The binder covered a patch of β-strands and an adjoining helix on a winged helix DNA-binding domain-containing protein from Microbacterium. This surface mixed aromatic and aliphatic side chains with several positively charged ones.

Target sequence: MNGTTWLSGANADSPRVSPVHRVRLAPAAARLWRVVAPDGRVIGHLQALGDGPSVRWVAKRFHVASRAFRELGEFWSADDAVQSLLFAR

Starting design, a 72-residue minibinder with three helices: SGRLERSYTRFWPAVDRARALFARRPAPRRIERLGPKSYALAMLLVDGRATPRDIAAFERISDRFVRAVEAQ

A model of the two together, with the target as the first chain:
């Protein structure tokens, strides 16, 4: 396991999402962001798969009953992926 | 919300703080020991590969990591 990676963090440019969602994208690792609510709670993750024009965005949400993150889907835009996290209730 | 969700929510602000505090200087030994363990377990959670044992370990170790960072 790469110990020094946890301190250096991924600083890839965050994808743009609509401010109307009122969330912040905070880097977790390369190609992985936390989707953070205004109260600081992590409501899910956004992950980039692939590169260039074929890139897809994966949304995952924490599912309390199963105690695991569950994939909500793959989306062609980060904004749609974030939207899925907000309406997955 | 469950204990895992609370632990996960508290973990990342502590990682962010540690990244800021130790960008230009070595982290204290306790943070160097607990950080990589907590981070590796967090990645298993995100990837859907964490076992119940991994979840329990994350809850324990991330709390110790968070406390160590907050003590700075």
């Amino acid at each position: 396991m790469n110990g020094t990676t946890w301190l250096s963090g991924a600083n890839a440019d965050s994808p743009r999402v609509s401010p109307v969602h009122r969330v912040r994208l905070a880097p977790a690792a390369a190609r992985l962001w936390r989707v953070v609510a205004p109260d600081g709670r992590v409501i899910g993750h956004l992950q980039a798969l692939g590169d260039g024009p074929s890139v897809r965005w994966v949304a995952k949400r924490f599912h309390v009953a199963s105690r695991a993150f569950r994939e909500l889907g793959e989306f062609w835009s980060a904004d749609d992926a974030v939207q899925s996290l907000l309406f997955a209730r | 919300s469950g204990r895992l969700e609370r632990s996960y929510t508290r973990f990342w602000p502590a990682v962010d703080r540690a990244r800021a505090l130790f960008a230009r200087r070595p982290a204290p030994r306790r943070i160097e020991r607990l950080g990589p363990k907590s981070y590796a377990l967090a990645m298993l959670l995100v990837d859907g590969r964490a076992t119940p044992r991994d979840i329990a370990a994350f809850e324990r170790i991330s709390d110790r990591f968070v406390r160590a960072v907050e003590a700075q």

The binder's first helix lay across the strands, reaching target R34, H45, F62 and F69, while residues from all three helices gathered around target W6. All structures and outcomes here were computed, with every judgement of binding drawn from a predicted interface rather than a measurement. Each variant was made from the best design so far, called the template, and compared with it. Edits always refer to binder residues.

## Variant 1: Y8W/E32D

Binder Y8 packed against target V42, H45 and F69 and hydrogen-bonded to H45, while E32 grazed target L7. The variant was a poorer predicted binder and could not be placed reliably on the target. Tryptophan is bulkier than tyrosine and lacks its hydroxyl, so it may have fitted this site badly, although E32D could have contributed.

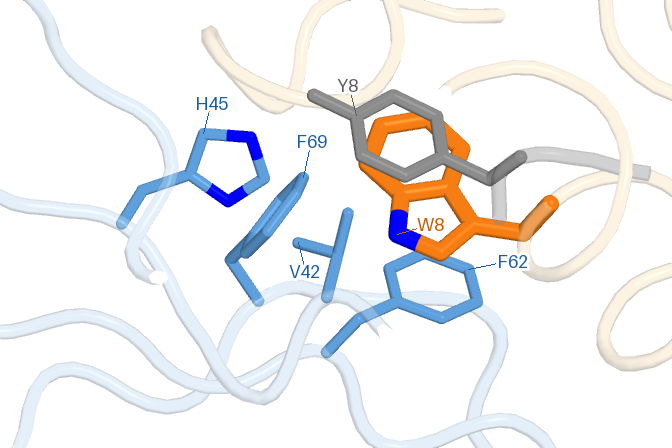
Y8W beside target V42, H45, F62 and F69, with the old side chain in gray, the new one in orange and target residues in blue. Only one of the repeated predictions is pictured each time, with dashes for its possible hydrogen bonds; only those that persist from model to model count as bonds in the text.

## Variant 2: A18S/A27P

Binder A18 rested on target W6, and A27, in a loop, just reached target L7. Predicted affinity was essentially unchanged, and the starting design remained the template. Serine kept the W6 contact and proline packed against L7, suggesting that both fitted without adding much as a pair.

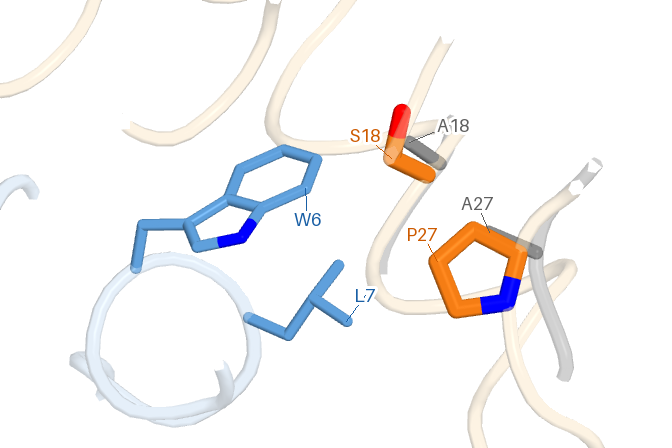
A18S and A27P near target W6 and L7.

## Variant 3: G35Y/P36V

In the second helix, binder G35 brushed target W6 and P36 packed against it. This pair underperformed in silico, leaving the binding mode uncertain. A large ring in place of glycine may have crowded W6, or losing proline may have altered the start of the helix.

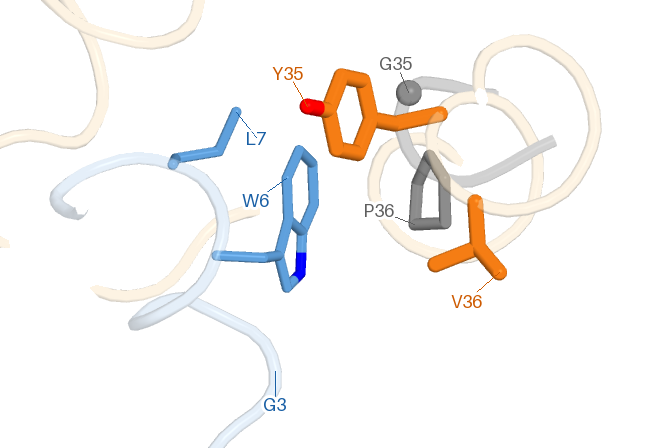
G35Y and P36V near target G3, W6 and L7.

## Variant 4: A18K/E32R

Binder A18 sat against target W6, and E32 made slight contact with target L7. The predicted effect was negative, and no dependable pose emerged. Lysine may have been too long for the space beside W6, and both edits added positive charge near an already basic surface.

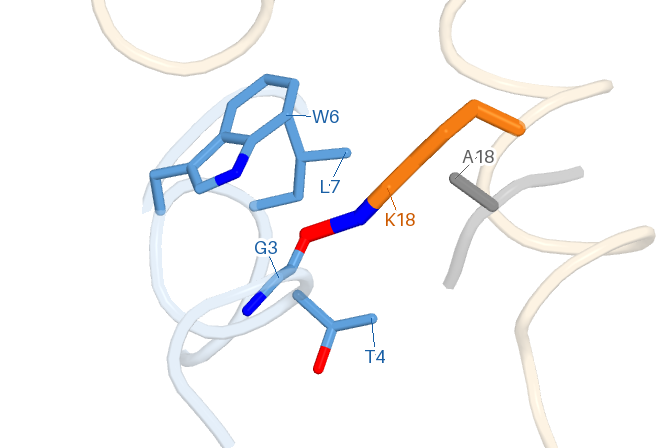
A18K near target G3, T4, W6 and L7.

## Variant 5: W12E/E59Q

Binder W12 lay on target A28 and R34, and E59 formed a salt bridge with target R67. The variant scored below the template, with no trustworthy placement. Glutamate could in principle pair with R34, but it lacks the broad ring that can cover an arginine and an alanine together. The charge at position 59 went too, so the cause was not isolated.

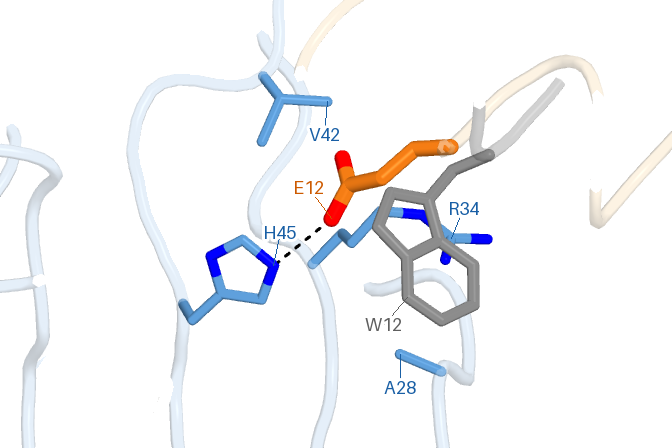
W12E near target A28, R34, V42 and H45.

## Variant 6: W12D/G35A

Binder W12 covered target A28 and R34, while G35 lay at the edge of target W6. Predicted affinity decreased, and the modelled complex was unreliable. A second acid at position 12, with a different partner edit, strengthened the inference that charge could not replace the ring's packing.

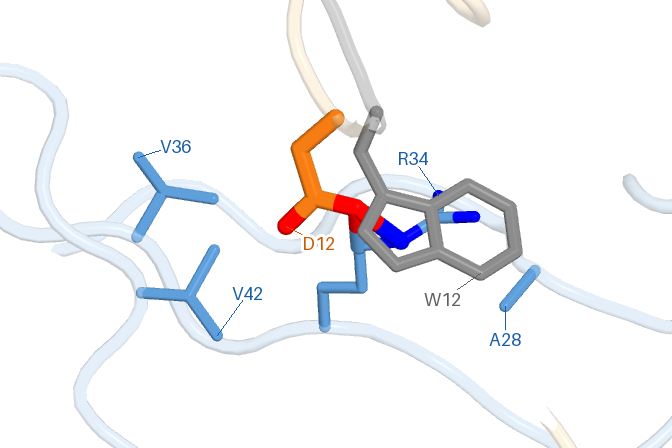
W12D near target A28, R34, V36 and V42.

## Variant 7: Y8R/E32P

Binder Y8 contacted target V42, H45 and F69, and E32 lightly touched target L7. The result was a poorer predicted binder without a well-defined pose. Arginine would put a flexible, charged chain into a largely aromatic site, while proline could distort the second helix.

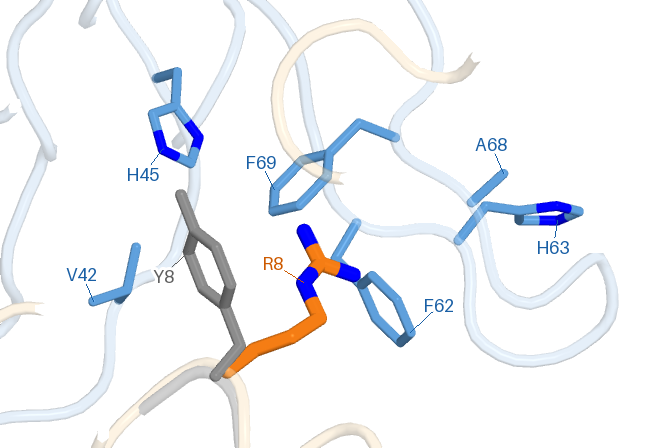
Y8R near target V42, H45, F62 and F69, with the variant laid onto the template's pose.

## Variant 8: G2R/W12F

Binder G2 skimmed target V64, and W12 packed on target A28 and R34. The variant underperformed in silico, and its position on the target was unresolved. Phenylalanine is aromatic but smaller, so ring size may have mattered, though the added arginine was another possible cause.

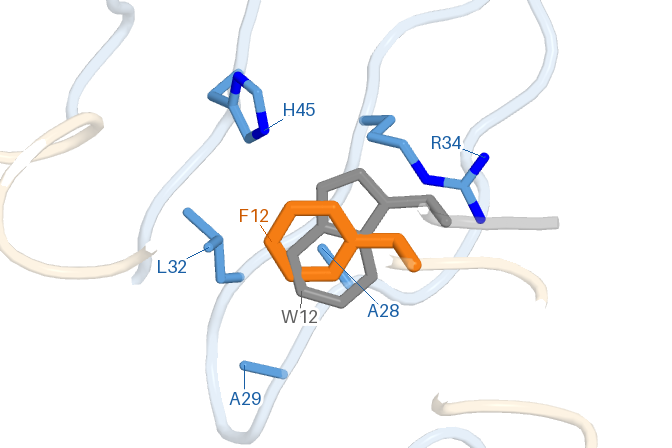
W12F near target A28, A29, L32, R34 and H45.

## Variant 9: D16W/A18I

Binder D16 made a salt bridge with target R34, and A18 touched target W6. Together the edits lowered predicted affinity and left no convincing pose. Tryptophan removed a countercharge for R34, and branched isoleucine, like lysine before it, may have been too large beside W6.

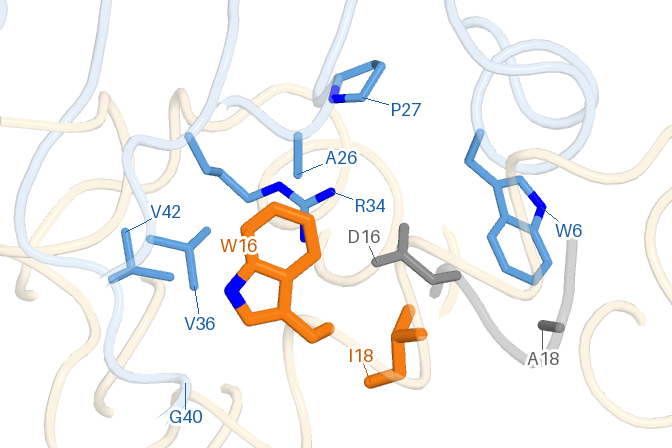
D16W and A18I near target W6, P27 and R34, with the variant laid onto the template's pose.

## Variant 10: L4E/Y8F

Binder L4 packed against target F62 and R67, and Y8 hydrogen-bonded to target H45. This variant scored below the template and could not be positioned with confidence. Phenylalanine lacks the hydroxyl for that bond, while glutamate put charge against the nonpolar face of F62. Either could explain the decline.

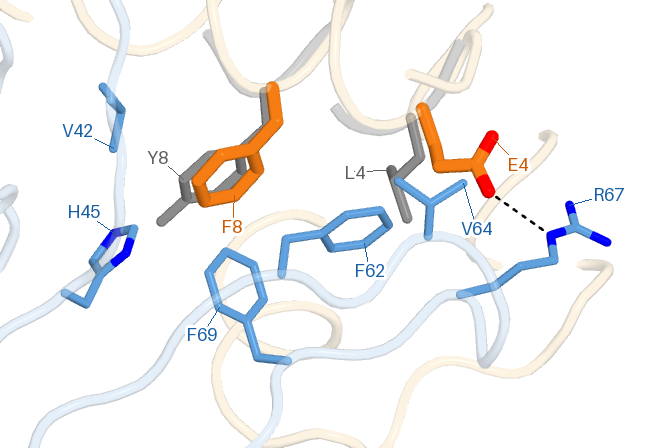
L4E and Y8F near target V42, H45, F62, R67 and F69.

## Variant 11: E5L/L45V

Binder E5 paired with target R41 and leaned on target F62, while L45 packed against target F69. The predicted effect was neutral, so neither edit was kept. Both new residues preserved the packing, but the R41 salt bridge disappeared, as did the one between binder E59 and target R67. Those ion pairs therefore seemed dispensable in this setting.

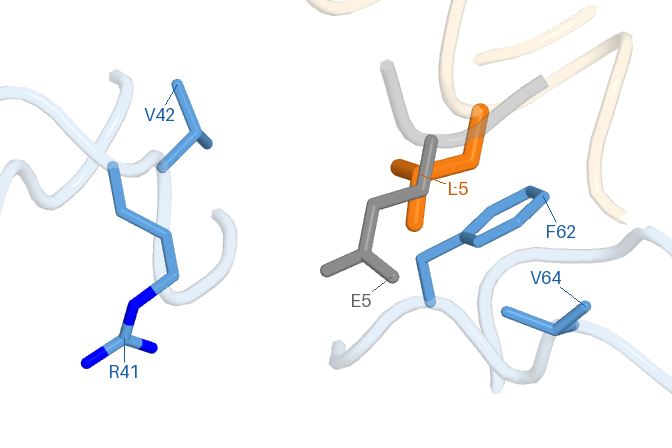
E5L near target R41, V42, F62 and V64.

## Variant 12: P13R/A27P

Binder P13, within the first helix, barely reached target R34, and A27 grazed target L7. Predicted affinity increased greatly, and this variant became the template. R13 only brushed target D39 and G40, while binder P27 packed on L7. New hydrogen bonds ran from binder T9 and R19 to the backbone of target V42 and P27, respectively.

Proline cannot donate a helical backbone hydrogen bond, so replacing it at position 13 may have let the helix settle against the strands. A27P had made little difference alongside A18S, which pointed toward P13R or the combination, though neither edit was tested alone.

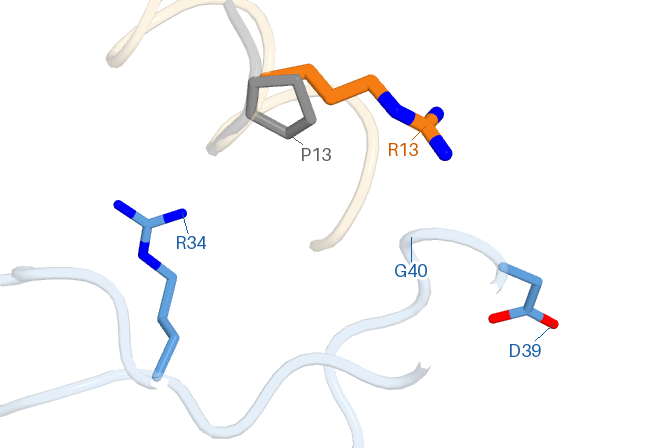
P13R near target R34, D39 and G40.

## Variant 13: V46M/F65Q

Binder V46 packed on target L32 and H45, with its backbone hydrogen-bonded to target K60, and F65 lay against target W6. The variant scored far below the new template and had no reliable pose. Methionine may have overfilled valine's place, while polar glutamine removed an aromatic partner for W6.

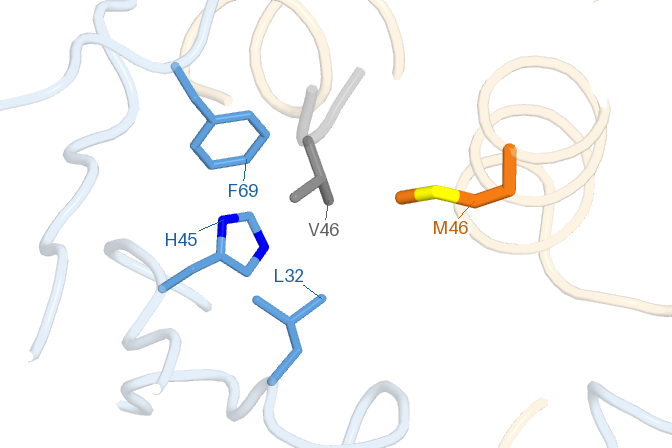
V46M near target L32, H45 and F69, with the variant laid onto the template's pose.

## Variant 14: Y39L/D47Y

Binder Y39 packed on target W6 and hydrogen-bonded to the backbone of target A28, while D47 just touched target K60. The predicted effect was negative. Leucine still met W6 but could not make the hydrogen bond, and binder A18 lost its W6 contact. Y47 made only glancing contacts with target L32, Q47 and K60, probably too little to compensate.

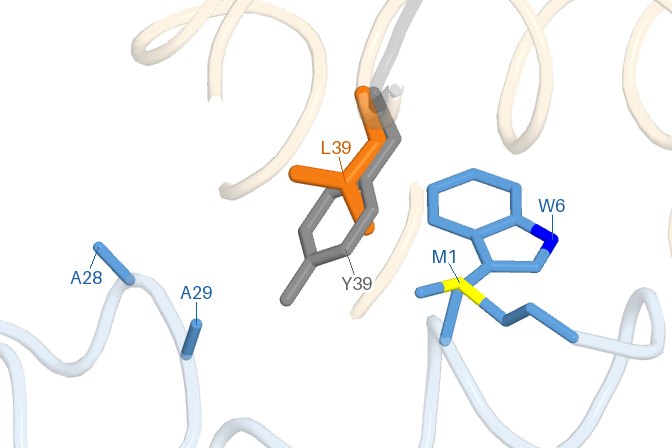
Y39L near target M1, W6, A28 and A29.

## Variant 15: A18S/D63E

Binder A18 packed against target W6, whereas D63 had no persistent target contact. The variant outperformed the template in silico and replaced it. Serine stayed on W6, consistent with a small side chain fitting there, and E63 made no lasting contact either. The contacts did not explain the gain, and neither edit could be credited alone.

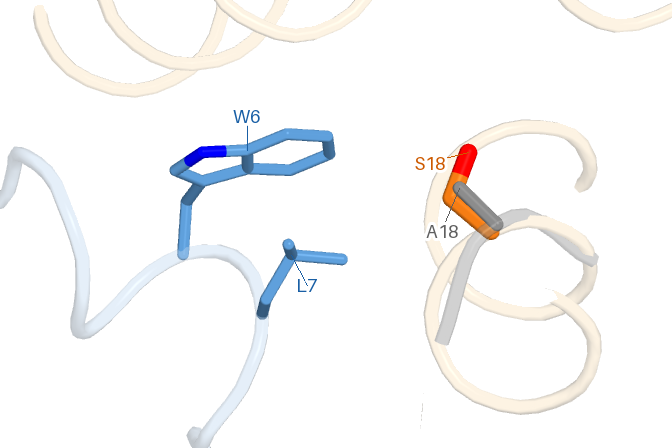
A18S near target W6 and L7.

## Variant 16: E5R/R19F

Binder E5 paired with target R41 and touched F62. Binder R19, despite lying near positively charged target R34, hydrogen-bonded to the backbone of target W6, P27 and A28 and packed on L7 and G9. Predicted affinity decreased sharply.

R5 packed on target R41 and F62 but brought like charges together, and F19 touched target T4 and L7 without any hydrogen bonds. The binder shifted, its S18 and I31 leaving W6 and its P27 moving from target L7 to G3. Losing the arginine's anchoring bonds was a likely cause, perhaps compounded by repulsion at position 5.

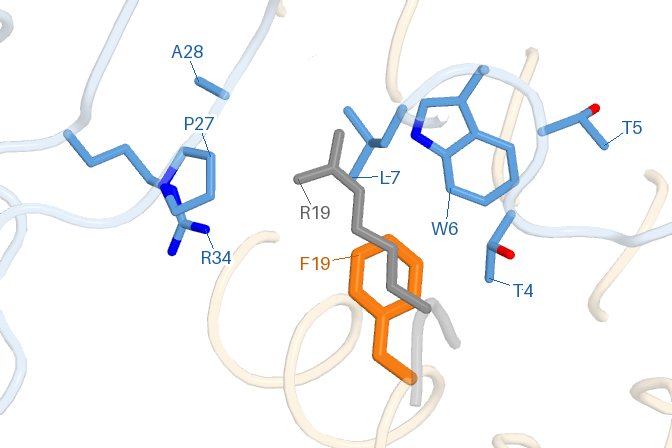
R19F near target T4, W6, L7, P27, A28 and R34.

## Variant 17: R19V/I31V

Binder R19 gripped the target backbone at W6, P27 and A28, and I31 packed on W6. This was a much poorer predicted binder. Neither valine kept a stable target contact, the pose moved, and binder S18 and P27 came away from target W6 and L7. A second large loss accompanying removal of R19 supported an anchoring role, though shortening I31 may have added to it.

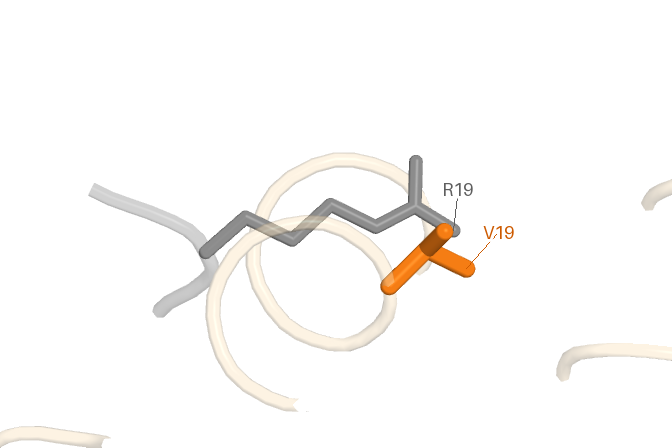
R19V, with the template laid onto the new pose and no target residue close enough to draw.

## Variant 18: Y8H/P27Y

Binder Y8 sat among target V42, H45 and F69, and binder P27 rested on target L7. The variant underperformed badly in silico and yielded no credible pose. Histidine may have been too short to reproduce tyrosine's packing and hydrogen bond, while tyrosine at position 27 may have disturbed the loop.

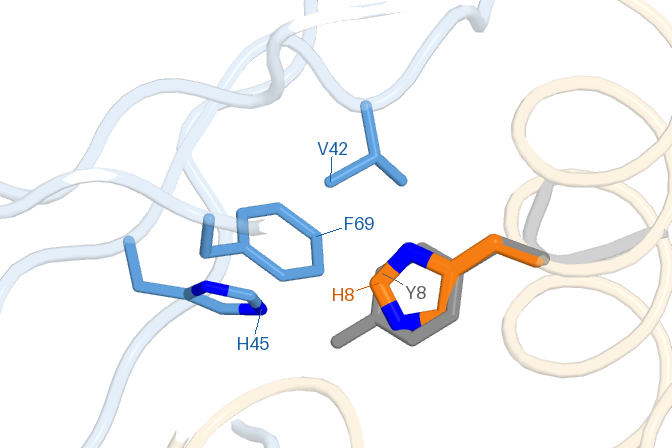
Y8H near target V42, H45 and F69, with the variant laid onto the template's pose.

## Variant 19: S7A/R64L

Neither binder S7 nor R64 made sustained contact with the target. The variant scored level with the template, and its edits were not carried forward. Both new side chains also stayed off the interface, which probably explained the tolerance, although binder V15 gained a contact with target W6.

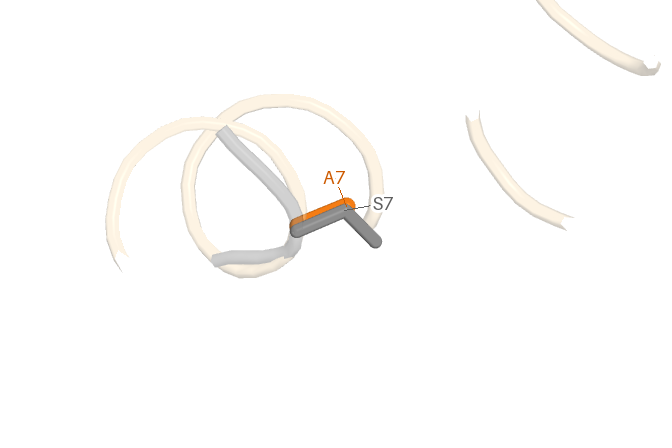
S7A, with no target residue close enough to draw.

## What the predictions favored

Variant 15 was the best design overall, carrying P13R/A18S/A27P/D63E. It was a far better predicted binder than the start, and its interface was modelled with confidence.

Final design: SGRLERSYTRFWRAVDRSRALFARRPPPRRIERLGPKSYALAMLLVDGRATPRDIAAFERISERFVRAVEAQ

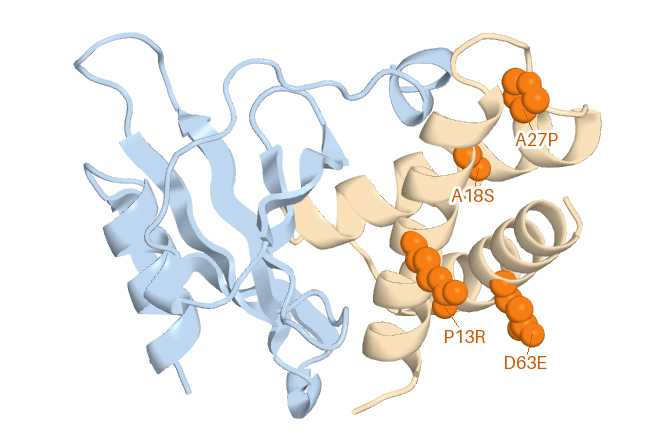
The final complex, with the target in pale blue, the binder in pale orange and side chains that differ from the start as orange spheres.

Because edits came in pairs, preferences at single positions remained inferences. Along the binder's first helix, the predictions favored tyrosine at 8 for packing and bonding to target H45, tryptophan at 12 over target A28 and R34, and arginine at 19 to hold the target backbone. Every variant replacing one of these scored lower. Nonpolar L4 against target F62, acidic D16 beside target R34 and a first helix without proline at 13 also appeared beneficial.

Around target W6, the favored binder offered a small residue at 18, nonpolar I31, P36 and F65, and Y39 with its hydrogen bond to the target backbone. Compact binder V46 suited target L32 and H45, while the salt bridges to target R41 and R67 seemed optional. The predictions argued against bulk at binder positions 18 and 35, charge in place of aromatic packing, and giving up hydrogen bonds to the target backbone.